Side-chain replacements in a minibinder against holo-[acyl-carrier-protein] synthase

The target is holo-[acyl-carrier-protein] synthase from Anaplasma. The site spans helices and neighbouring loops, mixing hydrophobic and charged side chains.

Target sequence: MILGIGVDLVCTRRIQALIAKYGNKFTNRIFSEKEILDSLKYRDEYARARHFAKRFAAKEAYVKALGLGFGRGVEAKDISVHNDPYGQPMISLEGGALRNGHVKLSMSDDGDYAIAFVTLHT

Starting binder, 87 residues: MSLFELAAENKFELIAAVADDDEEKSKANIVEFLREYGVDDPSDDAVDFIYELAKGGSFDAIGRAYRYHKKNPGATFEDVLEWLRRQ

Backbone model:
Amino acid sequence: MILGIGVDLVCTRRIQALIAKYGNKFTNRIFSEKEILDSLKYRDEYARARHFAKRFAAKEAYVKALGLGFGRGVEAKDISVHNDPYGQPMISLEGGALRNGHVKLSMSDDGDYAIAFVTLHT
Amino acid sequence: MSLFELAAENKFELIAAVADDDEEKSKANIVEFLREYGVDDPSDDAVDFIYELAKGGSFDAIGRAYRYHKKNPGATFEDVLEWLRRQ
């Protein structure tokens, strides 16, 4: 049974501009340590910004699916996006919150836009 | 465009602007943001309001503030912040 659904669309150039202006102050605030470490494989600045844009979209989509605001015990960096051994995107929660329904995530990008779609299941 | 709408449309920049631990630097960044969007002499109350909305890192709080104010156009900055704290 689907308990919730969320979608979010993020402009990669906007993420790139924020990284250029604020550096690691921005990325440390929004992204988990794992997501930041995973970004280090990208030598191209735009590709690294796209990596972050997709993960930001995933975090927003997840929160929309929950129907809760970030400021009530779930922060953006606590929602960690990673890949399983087969390359499928996954969400985990840092800090052990009881928000552990079955979570499915799909991400894509085209041009300057990244999109993420999240469903929550029993 | 209201201040509430401006904040809701620029959540990423506002969250980045307050990422510094230094409140004074964060508020200076907010003043710079407001000036970029045509608010050339922002009041201390407006700057403080944006700072309080953004400092928790909550994108949804900014959006909820906008939606609440749309339904309650007479609400002051403090009315909105009190409502958010009760949620």
């Amino acid at each position: 049974m689907i308990l919730g659904i969320g979608v979010d669309l993020v402009c990669t150039r906007r993420i790139q501009a924020l990284i250029a202006k604020y550096g690691n102050k921005f990325t440390n605030r929004i992204f988990s340590e794992k997501e930041i470490l995973d970004s280090l494989k990208y030598r191209d600045e735009y590709a690294r910004a796209r990596h972050f844009a997709k993960r930001f979209a995933a975090k927003e989509a997840y929160v929309k699916a929950l129907g809760l605001g970030f400021g009530r015990g779930v922060e953006a960096k606590d929602i960690s996006v990673h890949n399983d051994p087969y390359g499928q995107p996954m969400i985990s929660l840092e800090g052990g919150a009881l928000r552990n329904g079955h979570v499915k995530l799909s991400m894509s990008d085209d041009g300057d836009y990244a999109i993420a779609f999240v469903t929550l299941h029993t | 465009m209201s201040l509430f709408e401006l904040a809701a449309e620029n959540k990423f920049e506002l969250i980045a602007a307050v990422a510094d631990d230094d409140e004074e630097k964060s508020k200076a960044n907010i003043v710079e943001f407001l000036r970029e969007y045509g608010v050339d002499d922002p009041s201390d109350d407006a700057v403080d309001f944006i700072y309080e909305l953004a400092k928790g890192g909550s994108f949804d709080a900014i959006g909820r503030a906008y939606r609440y104010h749309k339904k309650n156009p007479g609400a002051t900055f403090e009315d909105v912040l009190e409502w958010l704290r009760r949620q």

All structures and binding effects here are computed rather than measured. Each step makes one or more replacements in the template, the best binder so far.

Binder A17, in helix 2, only grazes target Y22. What does A17→W do?

Prediction: The variant underperforms in silico. It cannot be placed reliably on the target, so no contacts explain the loss.

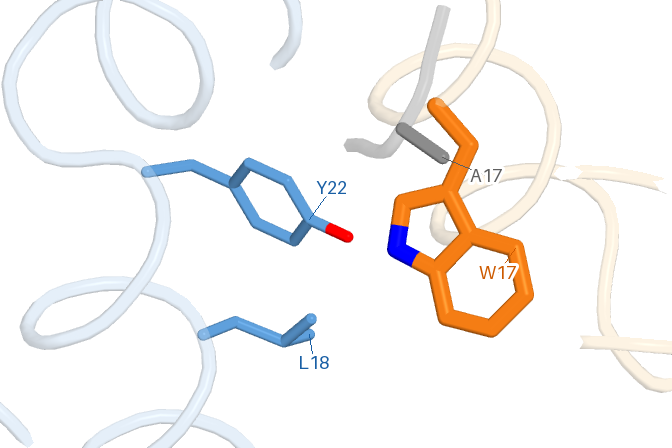
A17→W beside target L18 and Y22, with the old side chain gray, the new one orange and target residues blue. Here and below, any dashes link polar atoms that lie close in one sampled model; the description keeps to bonds found in a majority of the models.

Binder E32, in helix 3, has no stable partner, while K55, in helix 4, forms a backbone hydrogen bond with target R29. How does E32→R/K55→H fare?

Prediction: It scores level with the template and is not kept. R32 finds no partner either, and H55 only brushes target R29.

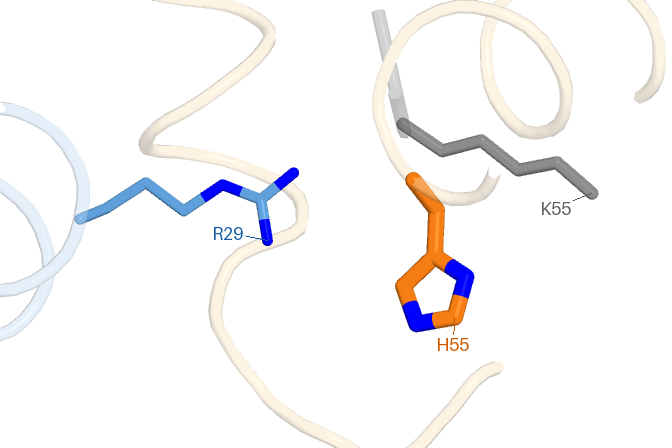
K55→H beside target R29.

Binder F59 reaches from a loop to target F56 and E60. What follows from F59→L?

Prediction: Predicted affinity is about the same, and F59 stays. Leucine meets target F70 and A76 instead, suggesting that another hydrophobic side chain can serve here.

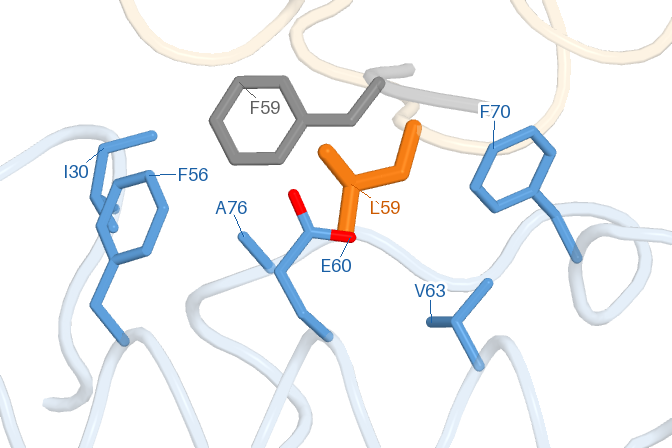
F59→L among target F56, E60, F70 and A76.

Binder R85, in helix 6, lies at the fringe of target R72. Does R85→M matter?

Prediction: The variant scores alongside the template, which stands. M85 makes a backbone hydrogen bond to target R72, perhaps offset by binder D60 nearing the likewise negative target E60.

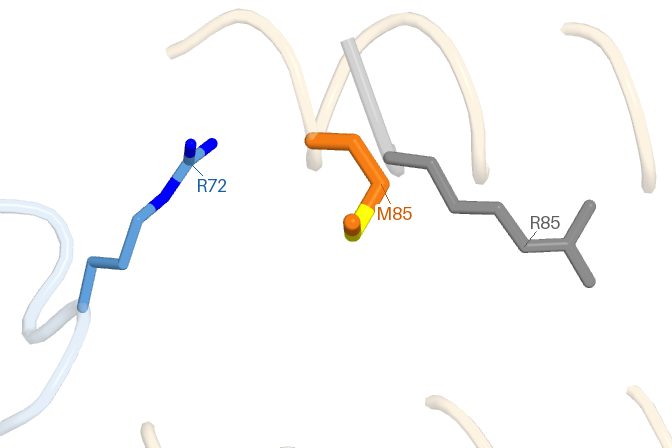
R85→M beside target R72.

What does K55→Y do at the binder's backbone hydrogen bond to target R29?

Prediction: Modelled binding hardly changes, and K55 stays. Tyrosine only skims target R29, and binder Q87 loses its backbone hydrogen bond to target R72. Neither bond seems decisive.

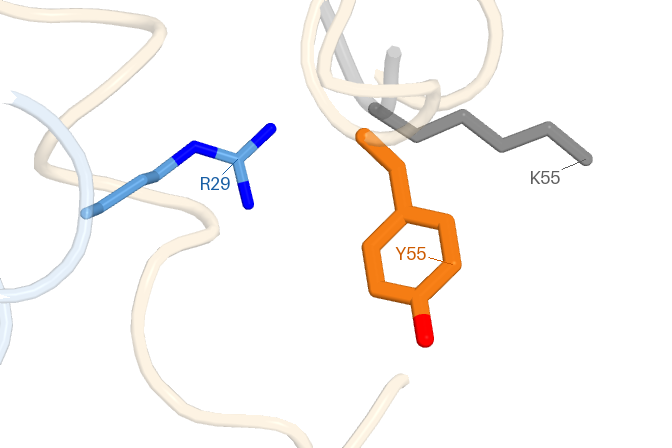
K55→Y beside target R29.

Binder I15, in helix 2, rests against target R29 and I30. How does I15→Y compare?

Prediction: It is predicted to bind more tightly and becomes the template. Y15 contacts target I30 and F56, and its larger ring probably covers this hydrophobic patch better. Elsewhere, binder F59 gains a backbone-to-backbone hydrogen bond with target V74, although K55 loses its bond to target R29 and binder D60 approaches target E60.

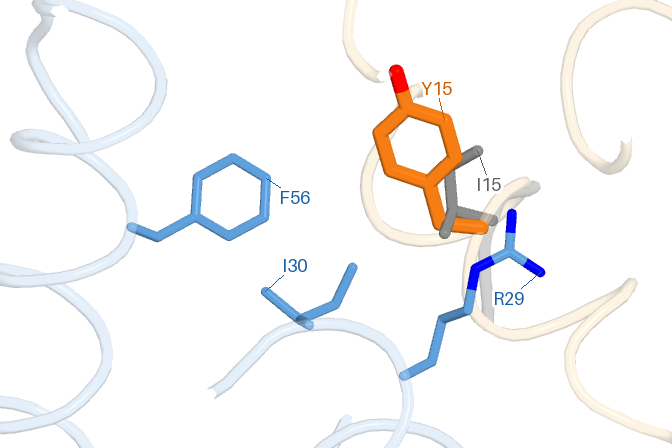
I15→Y with target R29, I30 and F56.

Binder F12, in helix 2, contacts target V10, I15, L18 and F56, while binder R86, in helix 6, grazes target R72. What comes of F12→A/R86→S?

Prediction: The pair outperforms the template in silico, and both are carried forward. A12 retains only target F56, and S86 has no lasting contact. Less bulk may let helix 2 settle more comfortably, but neither replacement can be credited alone.

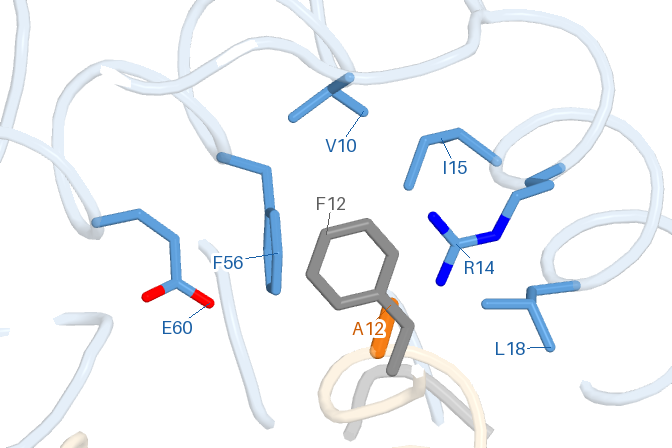
F12→A among target V10, I15, L18 and F56.

Binder Y15 touches target I30 and F56, and binder F59 now nestles among target F56, K59, E60, V63, E75 and A76. What does Y15→I/F59→Y do?

Prediction: Predicted affinity is lower. Y59 keeps most contacts and hydrogen-bonds to target E60, while binder I15 trades target F56 for R29, and binder A19 loses contact with that arginine. Undoing the favourable Y15 is a likely cause, though the pair leaves Y59's effect unresolved.

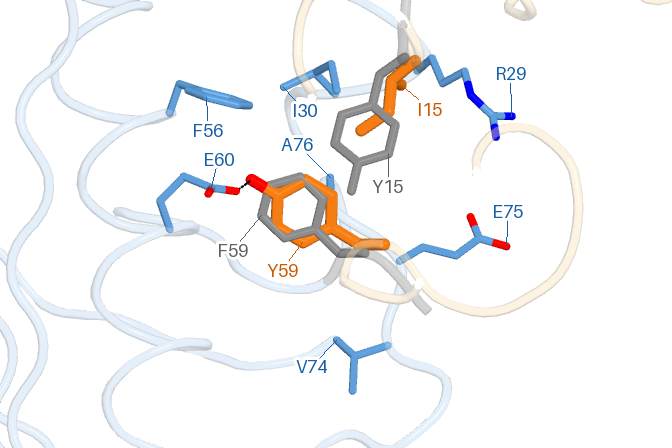
Y15→I/F59→Y with target R29, I30, F56 and E60.

Binder K71, in helix 5, scarcely reaches target L68. How does K71→F fare?

Prediction: It scores about the same and is set aside. The ring makes no consistent target contact, so its hydrophobic surface apparently goes unused.

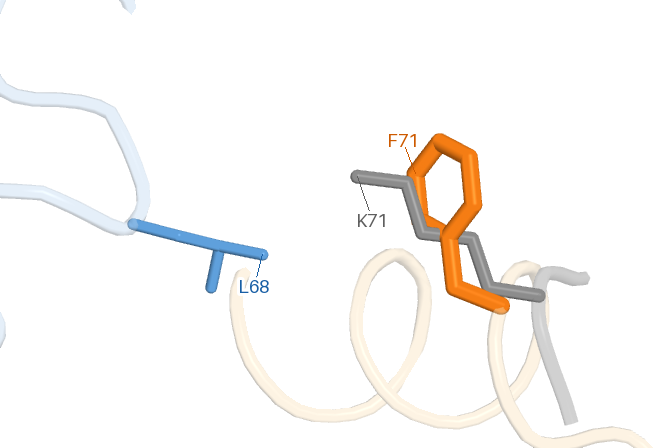
K71→F near target L68.

Binder E13, in helix 2, forms a salt bridge with target R14 and leans on target L18. What follows from E13→N?

Prediction: Computed binding is essentially unchanged, and E13 stays. Asparagine keeps the L18 contact without the salt bridge, which suggests that this charge pair adds little.

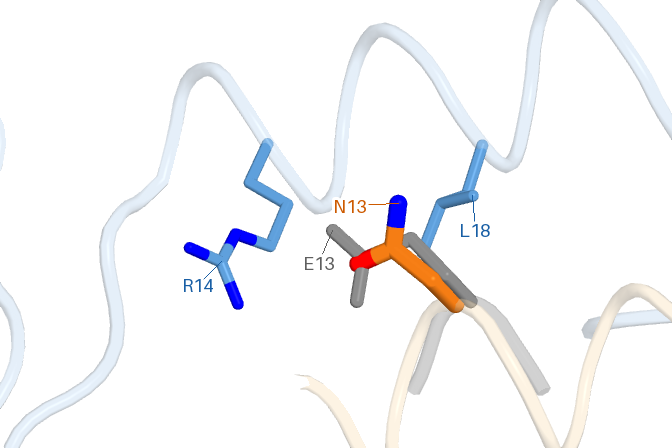
E13→N with target R14 and L18.

Binder D60, in a loop, touches target V63 and lies close to target E60. What does D60→G do?

Prediction: This replacement is predicted to boost binding and joins the template. Glycine hardly reaches target V63, but binder N10 gains a hydrogen bond to target R14, and binder S58 meets target G73. Relief of repulsion between the acids is a plausible reason, and glycine's flexibility may help.

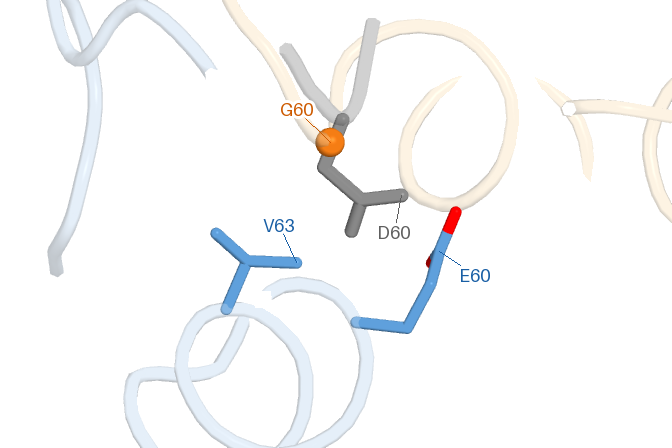
D60→G with target E60 and V63.

Binder F59 occupies the pocket lined by target F56, K59, E60, V63, E75 and A76. How does F59→N compare?

Prediction: It scores far below the template. Asparagine keeps the backbone bond to target V74 but, of the pocket residues, contacts only E75 and A76. A small polar amide probably cannot replace the ring's hydrophobic surface.

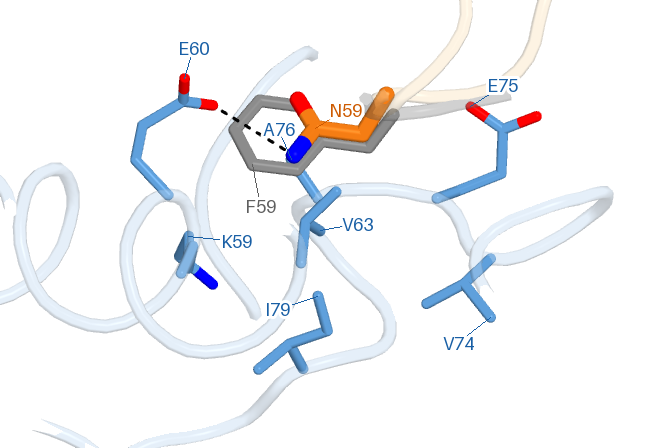
F59→N among target V63, V74, E75 and A76.

Binder A54, in helix 4, makes a backbone hydrogen bond to target R29. What comes of A54→Q?

Prediction: The variant is predicted to bind more weakly. The bond persists, and binder Y15 gains its own backbone bond to target R29, so the contacts do not explain the decline.

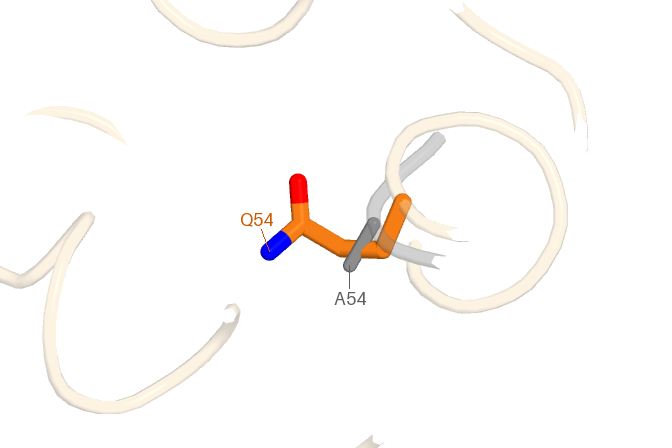
A54→Q in close-up.

Binder A12 touches target F56, and binder loop residue S58 touches target G73. How does A12→M/S58→M fare?

Prediction: The pair roughly ties with the template in silico and is not adopted. M12 reaches target V10, R14, I15 and F56, and M58 shifts to target G71. Binder G57 gains a backbone bond with target V74, while binder N10 loses its bond to target R14. The gains and losses may cancel.

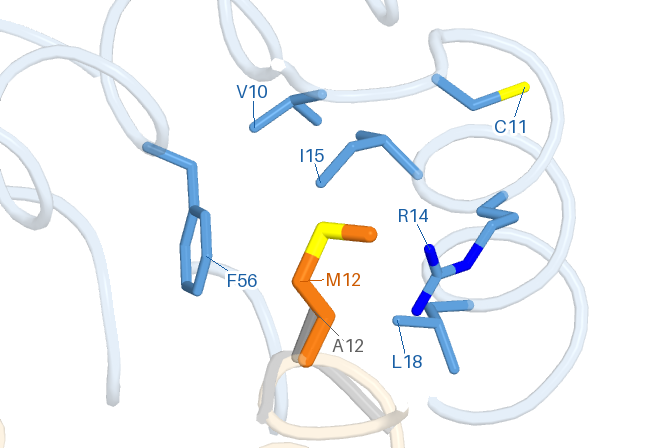
A12→M among target V10, R14, I15 and F56.

The ring of binder F59 lies against target F56, K59 and E60 within its pocket. What does F59→E do?

Prediction: It is predicted to diminish binding sharply. Glutamate keeps target V63, E75, A76 and the V74 backbone bond, but loses target F56 and K59. Its negative charge next to target E60 probably compounds the loss of the ring.

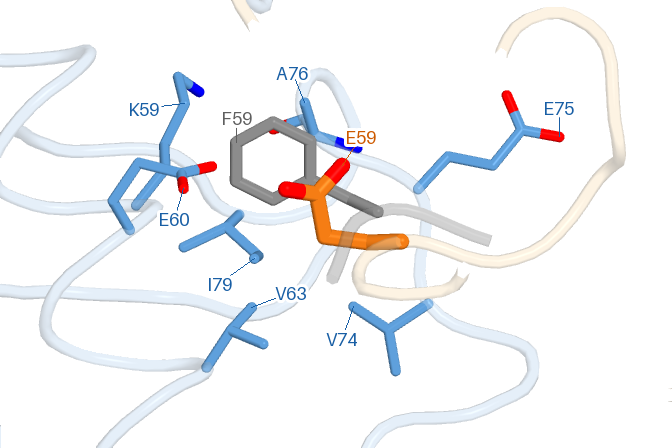
F59→E among target K59, E60, V63 and A76.

What if F59→K puts a positive charge where the binder's ring meets target F56, E60 and their neighbours?

Prediction: Predicted affinity is much lower. The lysine contacts only target G73, while binder K11 and S58 lose their packing against target E60 and G73, respectively. Despite the nearby acid, the pocket appears to prefer a hydrophobic occupant.

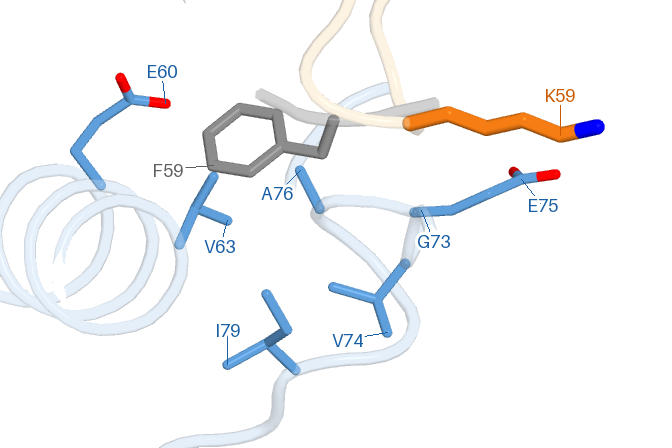
F59→K with target E60, V63 and G73.

Binder F59 fills its pocket, and the terminal Q87 lies against target R72, making a backbone hydrogen bond to it. What follows from F59→K/Q87→R?

Prediction: The pair underperforms by a wide margin in silico. The lysine lies along target G73, V74 and E75, and R87 only brushes target G69 and R72. Since F59→K alone fares similarly, the vacated pocket is the likely cause.

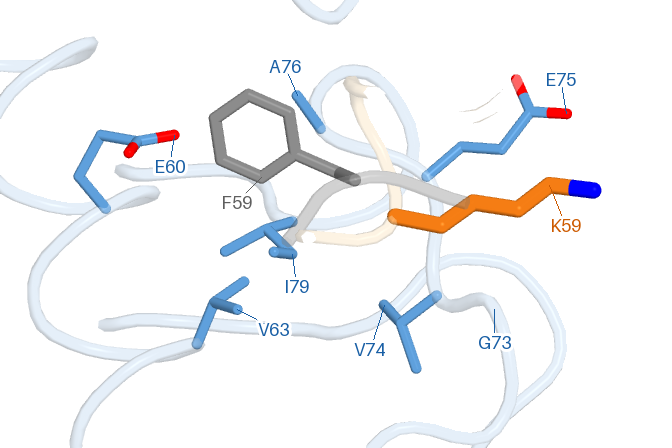
F59→K with target G73, V74 and E75.

The best design of the series carries F12→A/I15→Y/D60→G/R86→S. It scores far above the start, and its interface is modelled with confidence.

Final sequence: MSLFELAAENKAELYAAVADDDEEKSKANIVEFLREYGVDDPSDDAVDFIYELAKGGSFGAIGRAYRYHKKNPGATFEDVLEWLRSQ

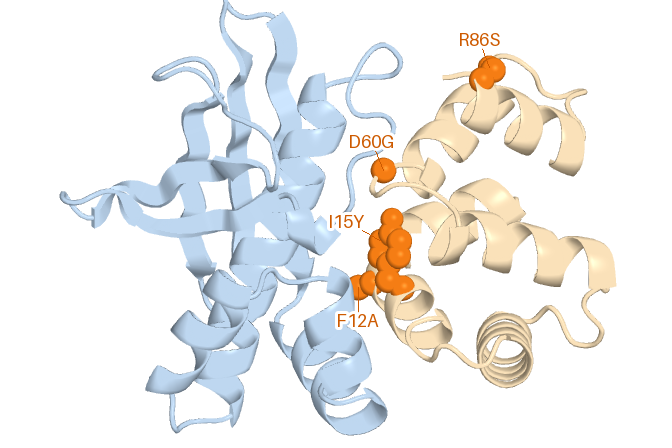
The final complex, with the target pale blue, the binder pale orange and side chains that differ from the start as orange spheres.

The predictions favor an interface carried by binder helix 2 and the loop around position 59. That position needs a hydrophobic side chain for the pocket by target F56, V63 and A76. Phenylalanine serves, leucine matches it in the starting design, and asparagine, glutamate and lysine are to be avoided. At binder position 15, tyrosine is preferred to isoleucine against target I30 and F56. At position 60, glycine is preferred to an aspartate facing target E60.

Alanine suffices at binder position 12, where it is favored together with S86, and alanines 17 and 54 are better kept than enlarged to tryptophan and glutamine. The replacements tried at binder positions 13, 32, 55, 71 and 85 make little difference to predicted binding.